Side-chain requirements for a minibinder against a bacterial ester cyclase

This site asks a helical binder to cover a surface made largely of loops, where nonpolar rings and leucines lie among charged groups and backbone atoms. Burying the former is generally favorable, whereas burying the latter without a partner carries a cost. All structures here are computed, and the effect of each mutation is deduced from those models rather than measured.

Ester cyclase target: MNAKDLVATYIEEVWNCGNLAALSDLTAPGFTYHLGGQPPRDLAGMEQFLAGTREAFPDWRVTVESIVGNESLVAVRWSGEVTHLGLFHGAPATGKKVSVSGINLYRIEGGKVAQEWEQMDSLGMLGQLGILPT

Starting binder, 84 residues: SEGEAMAEELIFGALWMANQLMRYARARFPPEDVEEIRRRMQEVIDRKAELLRNHPELPREELERILVEAHEEFLEIIRDAMRR

The two are predicted to dock like this:
């Protein structure tokens, strides 16, 4: 499986399906997940983050809009529509459907995802949810 | 432990929300008001993080209620600034 196919599989199984066995199988020892300048999360932290994401947005699913890279580094532009049905970082469910989008970068090592960096349009999402102050 | 890992993820969630609200505030308020908002949000974060870390044995619902309270306090800080 080439690097782009690996990343597409990772997004489908891990992000879209919430498959924690796939998370373990597709990541390298020492895997780290990086969101928007937050301290990196290890595998256990990533498992907790995915669980929180699916609690807030049980229908979480994203489409790979663009994918580019080589055998060691892959970038993905993604988008999706999700419904805010659970607690999201202290914000109670709004019931609103929102558009989400972002770019992730993946470092590949030994046929496994070694690092994942994510930048998403967080203010766009929060604005759509109606939870920014008025 | 599992409760300790949960507490840290909830603290990360509070930090993430505060950061988004600070980005909102920086776009809308003069620098002195932004610094006061930042200071007040940090005080909320420090208090709630202490509660979450010191009581990881609490039921998930109670830990999540602390996080909801943090969110409500963040919003009130910004609303206070808007009223001035």
């Amino acid at each position: 499986m080439n690097a782009k196919d690996l990343v597409a599989t990772y997004i489908e199984e891990v992000w879209n399906c919430g498959n924690l066995a796939a998370l373990s199988d597709l990541t390298a020892p020492g895997f780290t997940y990086h969101l928007g300048g937050q301290p990196p999360r290890d595998l256990a932290g990533m498992e907790q983050f995915l669980a929180g994401t699916r609690e807030a947005f049980p229908d979480w699913r994203v489409t790979v809009e663009s994918i580019v890279g080589n055998e060691s580094l892959v970038a993905v532009r993604w988008s999706g529509e999700v419904t805010h049905l659970g607690l999201f970082h202290g914000a109670p469910a709004t019931g609103k459907k929102v558009s989400v989008s972002g770019i992730n970068l993946y470092r590949i090592e030994g046929g496994k995802v070694a690092q994942e960096w994510e930048q998403m349009d967080s203010l766009g999402m929060l604005g759509q949810l109606g939870i920014l102050p008025t | 432990s599992e409760g300790e890992a949960m507490a840290e993820e909830l603290i990360f969630g509070a930090l993430w929300m505060a950061n988004q609200l600070m980005r909102y505030a920086r776009a809308r308020f003069p620098p002195e008001d932004v610094e006061e908002i930042r200071r007040r949000m940090q005080e909320v974060i420090d208090r709630k993080a202490e509660l979450l870390r010191n009581h990881p044995e609490l039921p998930r619902e109670e830990l999540e209620r602390i996080l909801v309270e943090a969110h409500e306090e963040f919003l009130e800080i910004i609303r206070d600034a808007m009223r001035r």

The binder presents helices 1 and 3 to the target. Each variant is made from, and compared with, the best design so far, termed the template. Target residues are labelled as such; all others belong to the binder.

(1) Given F12Y/G13A/L21I/E64D, binding is predicted to drop. The variant cannot be placed reliably, so only the old contacts are known. Phe12 rests on target Pro39 and Arg41, Gly13 grazes target His89, Leu21 meets target Pro133, and Glu64 lies against target Leu87. No single mutation can be blamed.

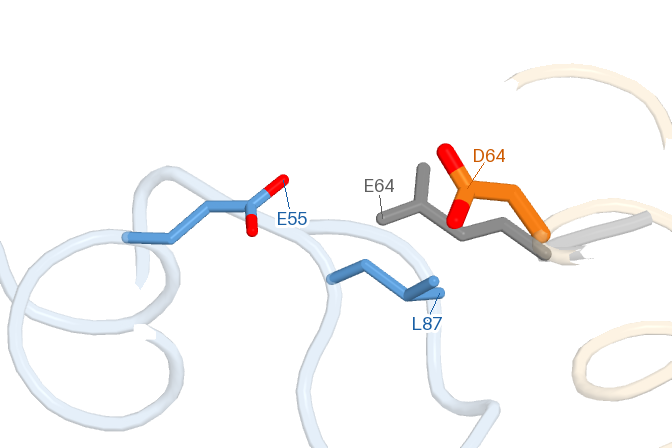
E64D overlaid on the earlier pose near target Glu55 and Leu87, with the old side chain gray, the new one orange and target residues blue. In every panel, a dashed line is a polar contact in that particular model; the text follows the consensus of the predictions, so the two can differ.

(2) Introducing E9N/N19V is expected to raise binding greatly. Asn9 replaces the salt bridge from Glu9 to target Arg41 with a hydrogen bond and retains contact with target Gln48. Trp16 now also reaches target Leu35. Position 19 has no steady partner before or after. The shorter, neutral amide may let helix 1 seat better, although Val19 could contribute through its own packing. This variant becomes the template.

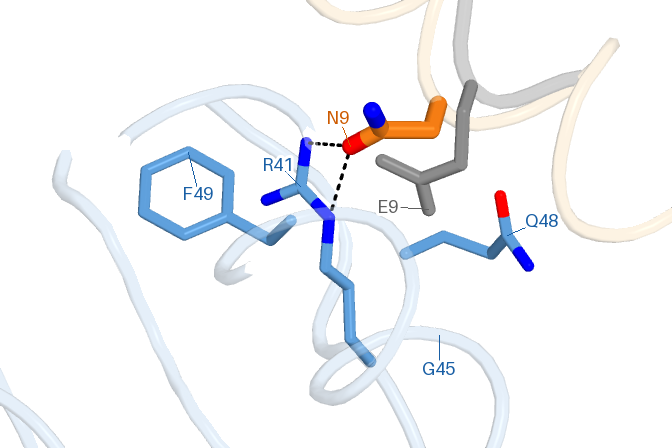
E9N with target Arg41, Gly45, Gln48 and Phe49.

(3) The M6L/M17L variant is modelled to engage the target far less strongly than the template. Leu6 makes fuller contact with target Gln48 than Met6 does, but Leu17 only brushes target His89 and Leu126, against which Met17 packs. Trp16 also loses target Leu35. Branched leucine may lack the reach of methionine at position 17.

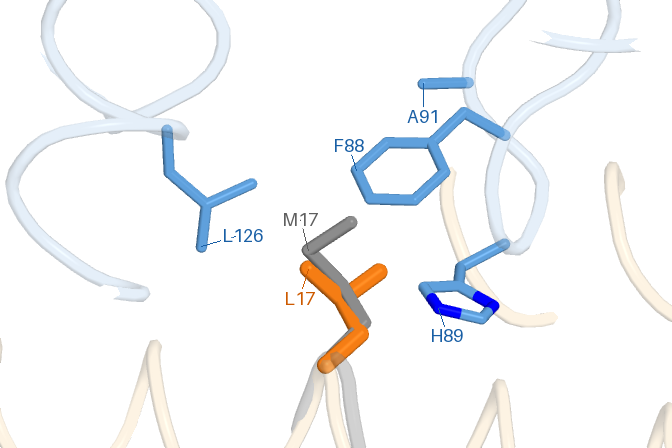
M17L with target Phe88, His89, Ala91 and Leu126.

(4) E2D/Y24L is expected to weaken the complex severely, and it yields no dependable pose. Glu2 scarcely meets target Gln48, whereas Tyr24 lies on target Leu132 and Pro133 and hydrogen-bonds to that proline's backbone. Leucine offers neither ring nor hydroxyl, making Y24L the likelier cause.

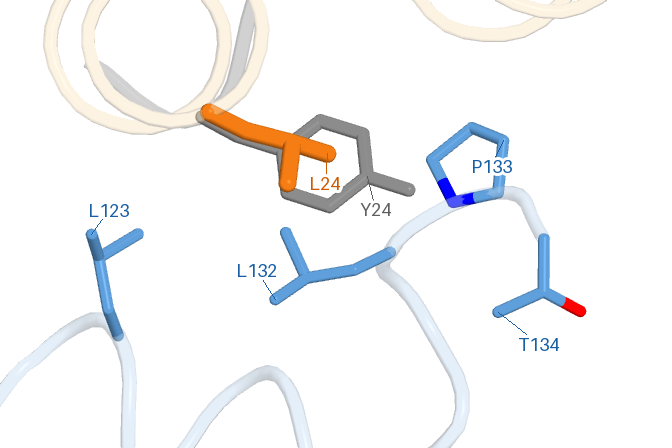
Y24L overlaid on the earlier pose near target Leu132 and Pro133.

(5) With Y24Q/E64D, predicted binding falls sharply and the binder's position becomes uncertain. Glutamine can donate a hydrogen bond but lacks the aromatic face that Tyr24 offers target Pro133. Asp64 would keep the negative charge near target Glu55, with less chain to lay on target Leu87. Either could matter.

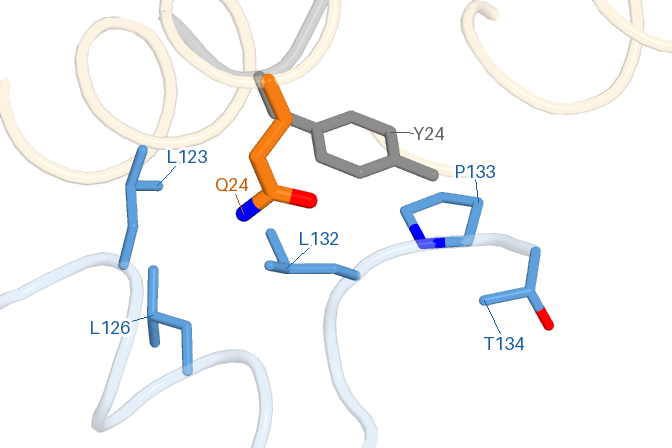
Y24Q overlaid on the earlier pose near target Leu126, Leu132 and Pro133.

(6) Introducing L75A/R79E is predicted to lower binding steeply, leaving no settled arrangement. Leu75 packs against target Pro133, which Arg79 only skims. Alanine probably leaves a gap beside the proline, although the charge reversal at position 79 may also contribute.

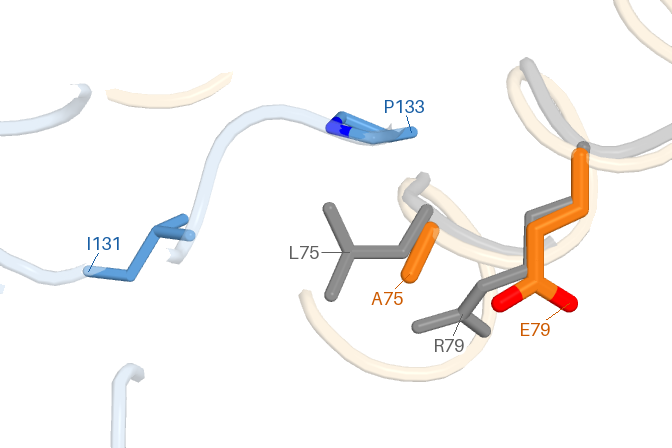
L75A/R79E overlaid on the earlier pose near target Ile131 and Pro133.

(7) The M6Q/R28N variant is computed to bind much more weakly than the template and has no reliable placement. Met6 only grazes target Gln48, and Arg28 has no persistent partner. These contacts do not explain so large a loss.

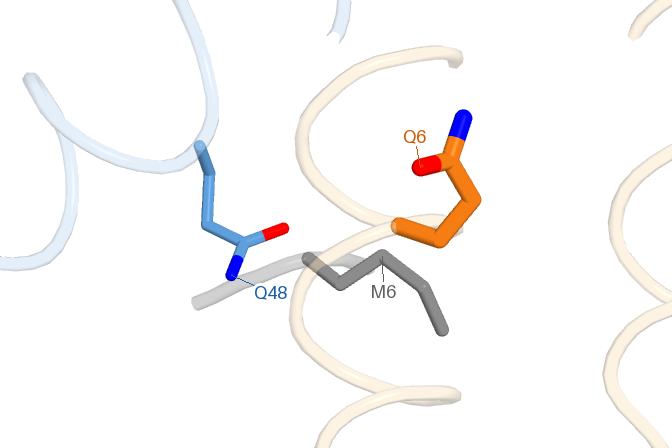
M6Q overlaid on the earlier pose near target Gln48.

(8) N9S/Q20L is expected to weaken the complex greatly, and its geometry is unresolved. In the template, Asn9 hydrogen-bonds to target Arg41, while Gln20 hydrogen-bonds to target Ser122 and lies against target Leu126. Serine may be too short to replace the first amide, and leucine has no polar group to replace the second.

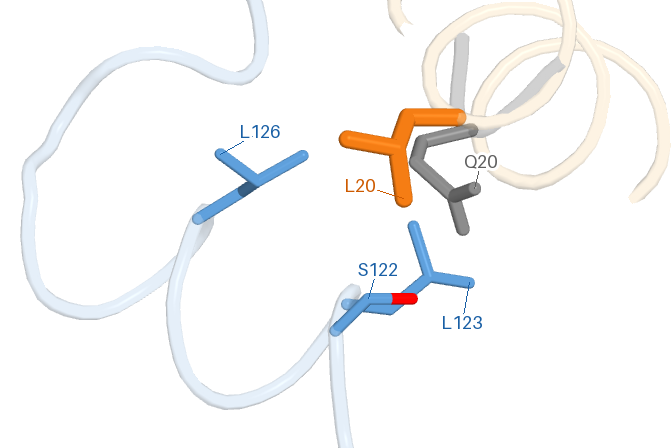
Q20L overlaid on the earlier pose near target Ser122, Leu123 and Leu126.

(9) Given E2N/V68A/R79V/M82L, modelled binding drops far below the template's, without a trustworthy pose. Glu2 and Arg79 are marginal contacts, and Val68 lightly touches target Leu87, Gly90 and Pro92. Only Met82 packs substantially, on target Pro133 and Thr134. Shortening these side chains together may loosen helix 3.

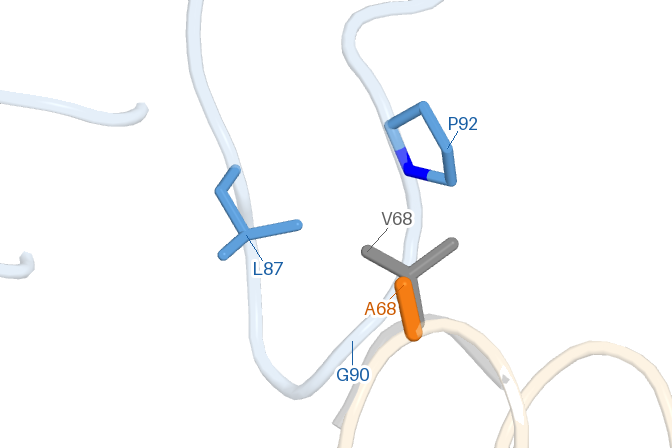
V68A overlaid on the earlier pose near target Leu87, Gly90 and Pro92.

(10) Introducing W16G/L67G/V68T is predicted to lower binding drastically, and no convincing complex forms. Trp16 sits among target Leu35, Gln38, Phe88, His89, Ser122 and Leu126; Leu67 covers target His89 and Gly90. Glycine removes both side chains and tends to destabilize helices, which probably outweighs the change at peripheral Val68.

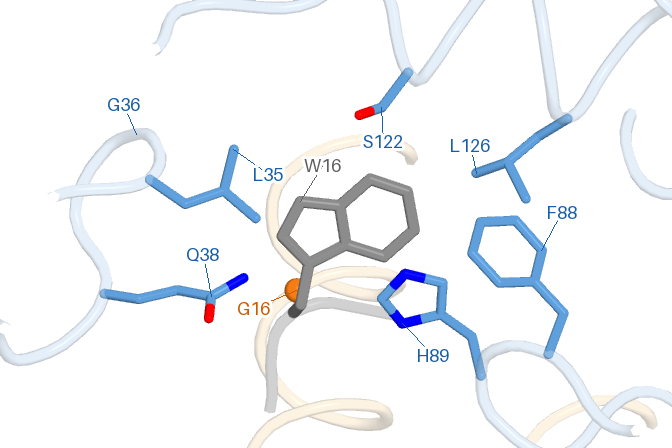
W16G with target Leu35, Gln38, Phe88, His89, Ser122 and Leu126.

(11) The E64W/L75V variant is modelled to engage the target far more weakly than the template, in no well-defined orientation. Tryptophan removes the like charge near target Glu55 but may be too bulky beside target Leu87. Valine, shorter than Leu75 and less suited to a helix, may fall short of target Pro133.

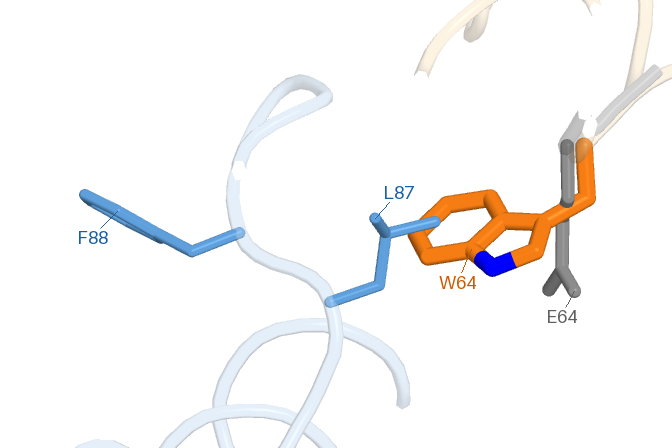
E64W overlaid on the earlier pose near target Leu87 and Phe88.

(12) G13S/F29V/E61A is expected to strengthen the complex. Gly13 only skims target Gln38 and His89, whereas Ser13 packs against that histidine and forms a backbone hydrogen bond with it. Positions 29 and 61 make no lasting target contact in either form. Ser13 is thus the plausible source, though it is not tested alone and alanine here accompanies the loss in variant 1. All three mutations enter the template.

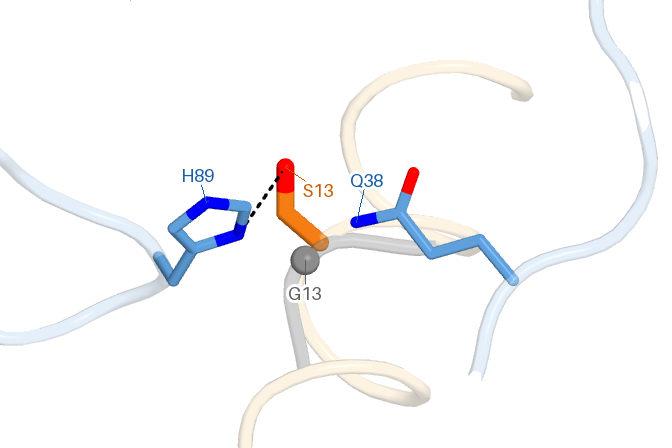
G13S with target Gln38 and His89.

(13) With N9L/L15R/E64H/L75H, predicted binding drops steeply and the pose is indeterminate. Leucine cannot keep Asn9's hydrogen bond to target Arg41. Arginine replaces Leu15, which rests on target Pro39, and histidine rings replace the contacts with target Leu87 and Pro133. Their effects cannot be separated.

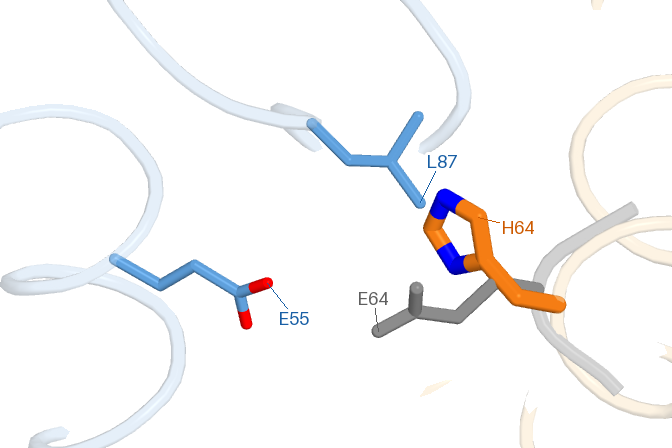
E64H overlaid on the earlier pose near target Glu55 and Leu87.

(14) Introducing F12L/L75Q is predicted to raise binding. Leu12 retains the contacts of Phe12 with target Pro39 and Arg41, and adds packing and a backbone hydrogen bond with target Gln38, perhaps because a smaller side chain permits closer approach. Gln75 still lies on target Pro133 but also hydrogen-bonds to the backbone of target Ile131. Its length and polar tip may supply what alanine, valine and histidine do not. Leu21 gains contact with target Pro133, while Leu15 and Val19 lose target Pro39 and Gly37, respectively. Both mutations are retained.

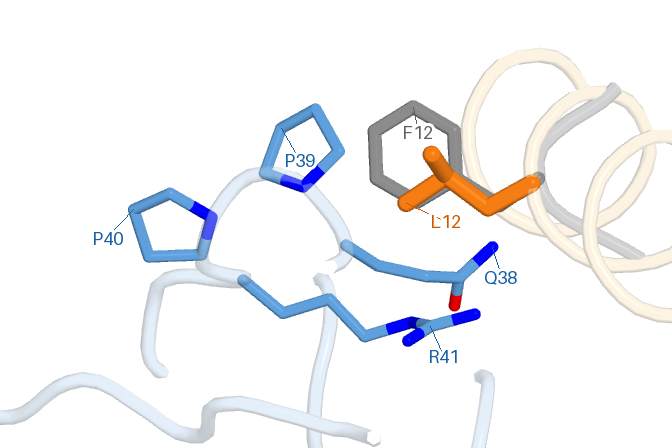
F12L with target Gln38, Pro39, Pro40 and Arg41.

(15) The M6L/L15Q/L63Q/H71F variant is computed to engage the target more strongly than the template, and replaces it. His71 covers target Gly90 and Ala91; Phe71 extends this to target Pro92 and Ile131, suggesting that a larger, nonpolar ring suits the patch. The other positions change little: Leu6 stays on target Gln48, Gln15 remains marginal at target Gln38, and Gln63 has no steady partner. The tolerance of M6L here points to M17L as the liability in variant 3.

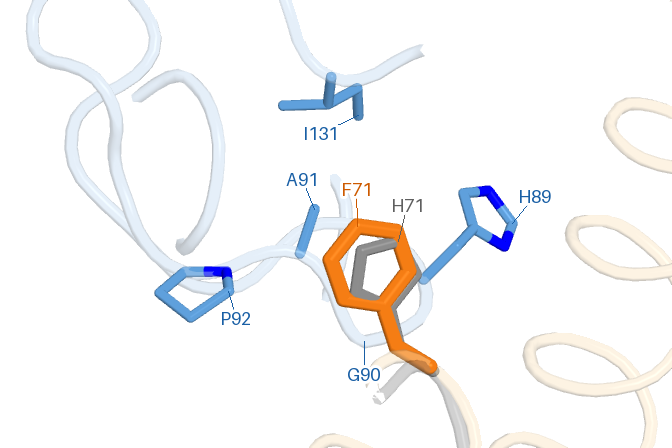
H71F with target Gly90, Ala91, Pro92 and Ile131.

(16) R60Y/E64Q/I78M is expected to leave the complex about as strong as before. Tyr60 trades Arg60's salt bridge to target Glu55 for a hydrogen bond and packing. Gln64 turns a like-charge approach to that glutamate into a hydrogen bond, and Met78 stays on target Pro133. Met17 gains target Ile131, but Leu21 and Gln75 lose their packing on target Pro133, and Met82 loses target Thr134. Gains and losses may cancel, and the template is kept.

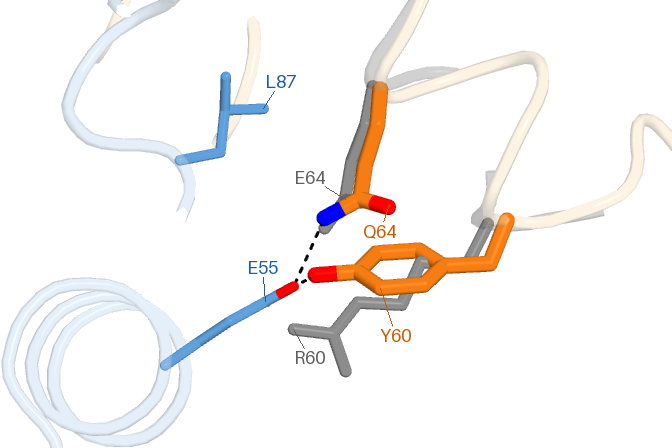
R60Y/E64Q with target Glu55 and Leu87.

The best design is variant 15, which has a confidently modelled interface and far stronger predicted binding than the start. It carries M6L/E9N/F12L/G13S/L15Q/N19V/F29V/E61A/L63Q/H71F/L75Q.

Final binder: SEGEALAENLILSAQWMAVQLMRYARARVPPEDVEEIRRRMQEVIDRKAELLRNHPELPRAEQERILVEAFEEFQEIIRDAMRR

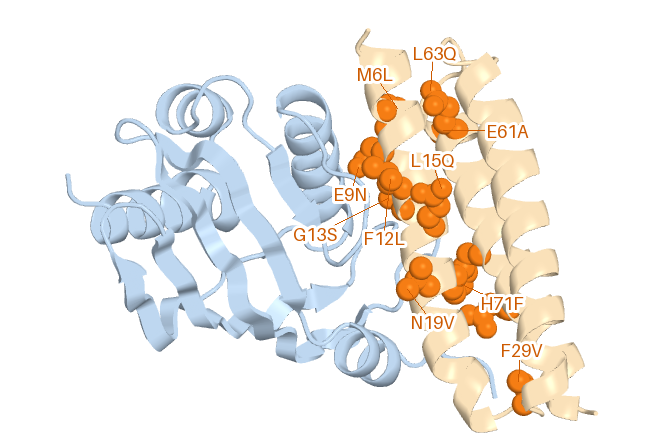
The final complex, with the target pale blue, the binder pale orange and side chains that differ from the start as orange spheres.

For this target, the predictions favor a nonpolar core supported by neutral hydrogen bonds, although no mutation is assessed alone. On helix 1, they favor a large aromatic, Trp16, and flexible Met17 against target His89 and Leu126. Around these lie a short amide, Asn9, at target Arg41, compact Leu12 at target Gln38 and Pro39, small Ser13 at target His89, and Gln20 beside target Ser122. Tyr24 supplies both ring and hydrogen bond at target Pro133.

On helix 3, they favor hydrophobic Leu67 and Phe71 over the target loop from His89 to Pro92, a long amide, Gln75, for the backbone of target Ile131, and Ile78 and Met82 against target Pro133. Near target Glu55, charged and neutral pairings at positions 60 and 64 fare similarly. The predictions argue against removing the side chains at 16 and 67, shortening Met17, replacing Asn9 or Tyr24, and placing either a shorter side chain or a ring at 64 or 75.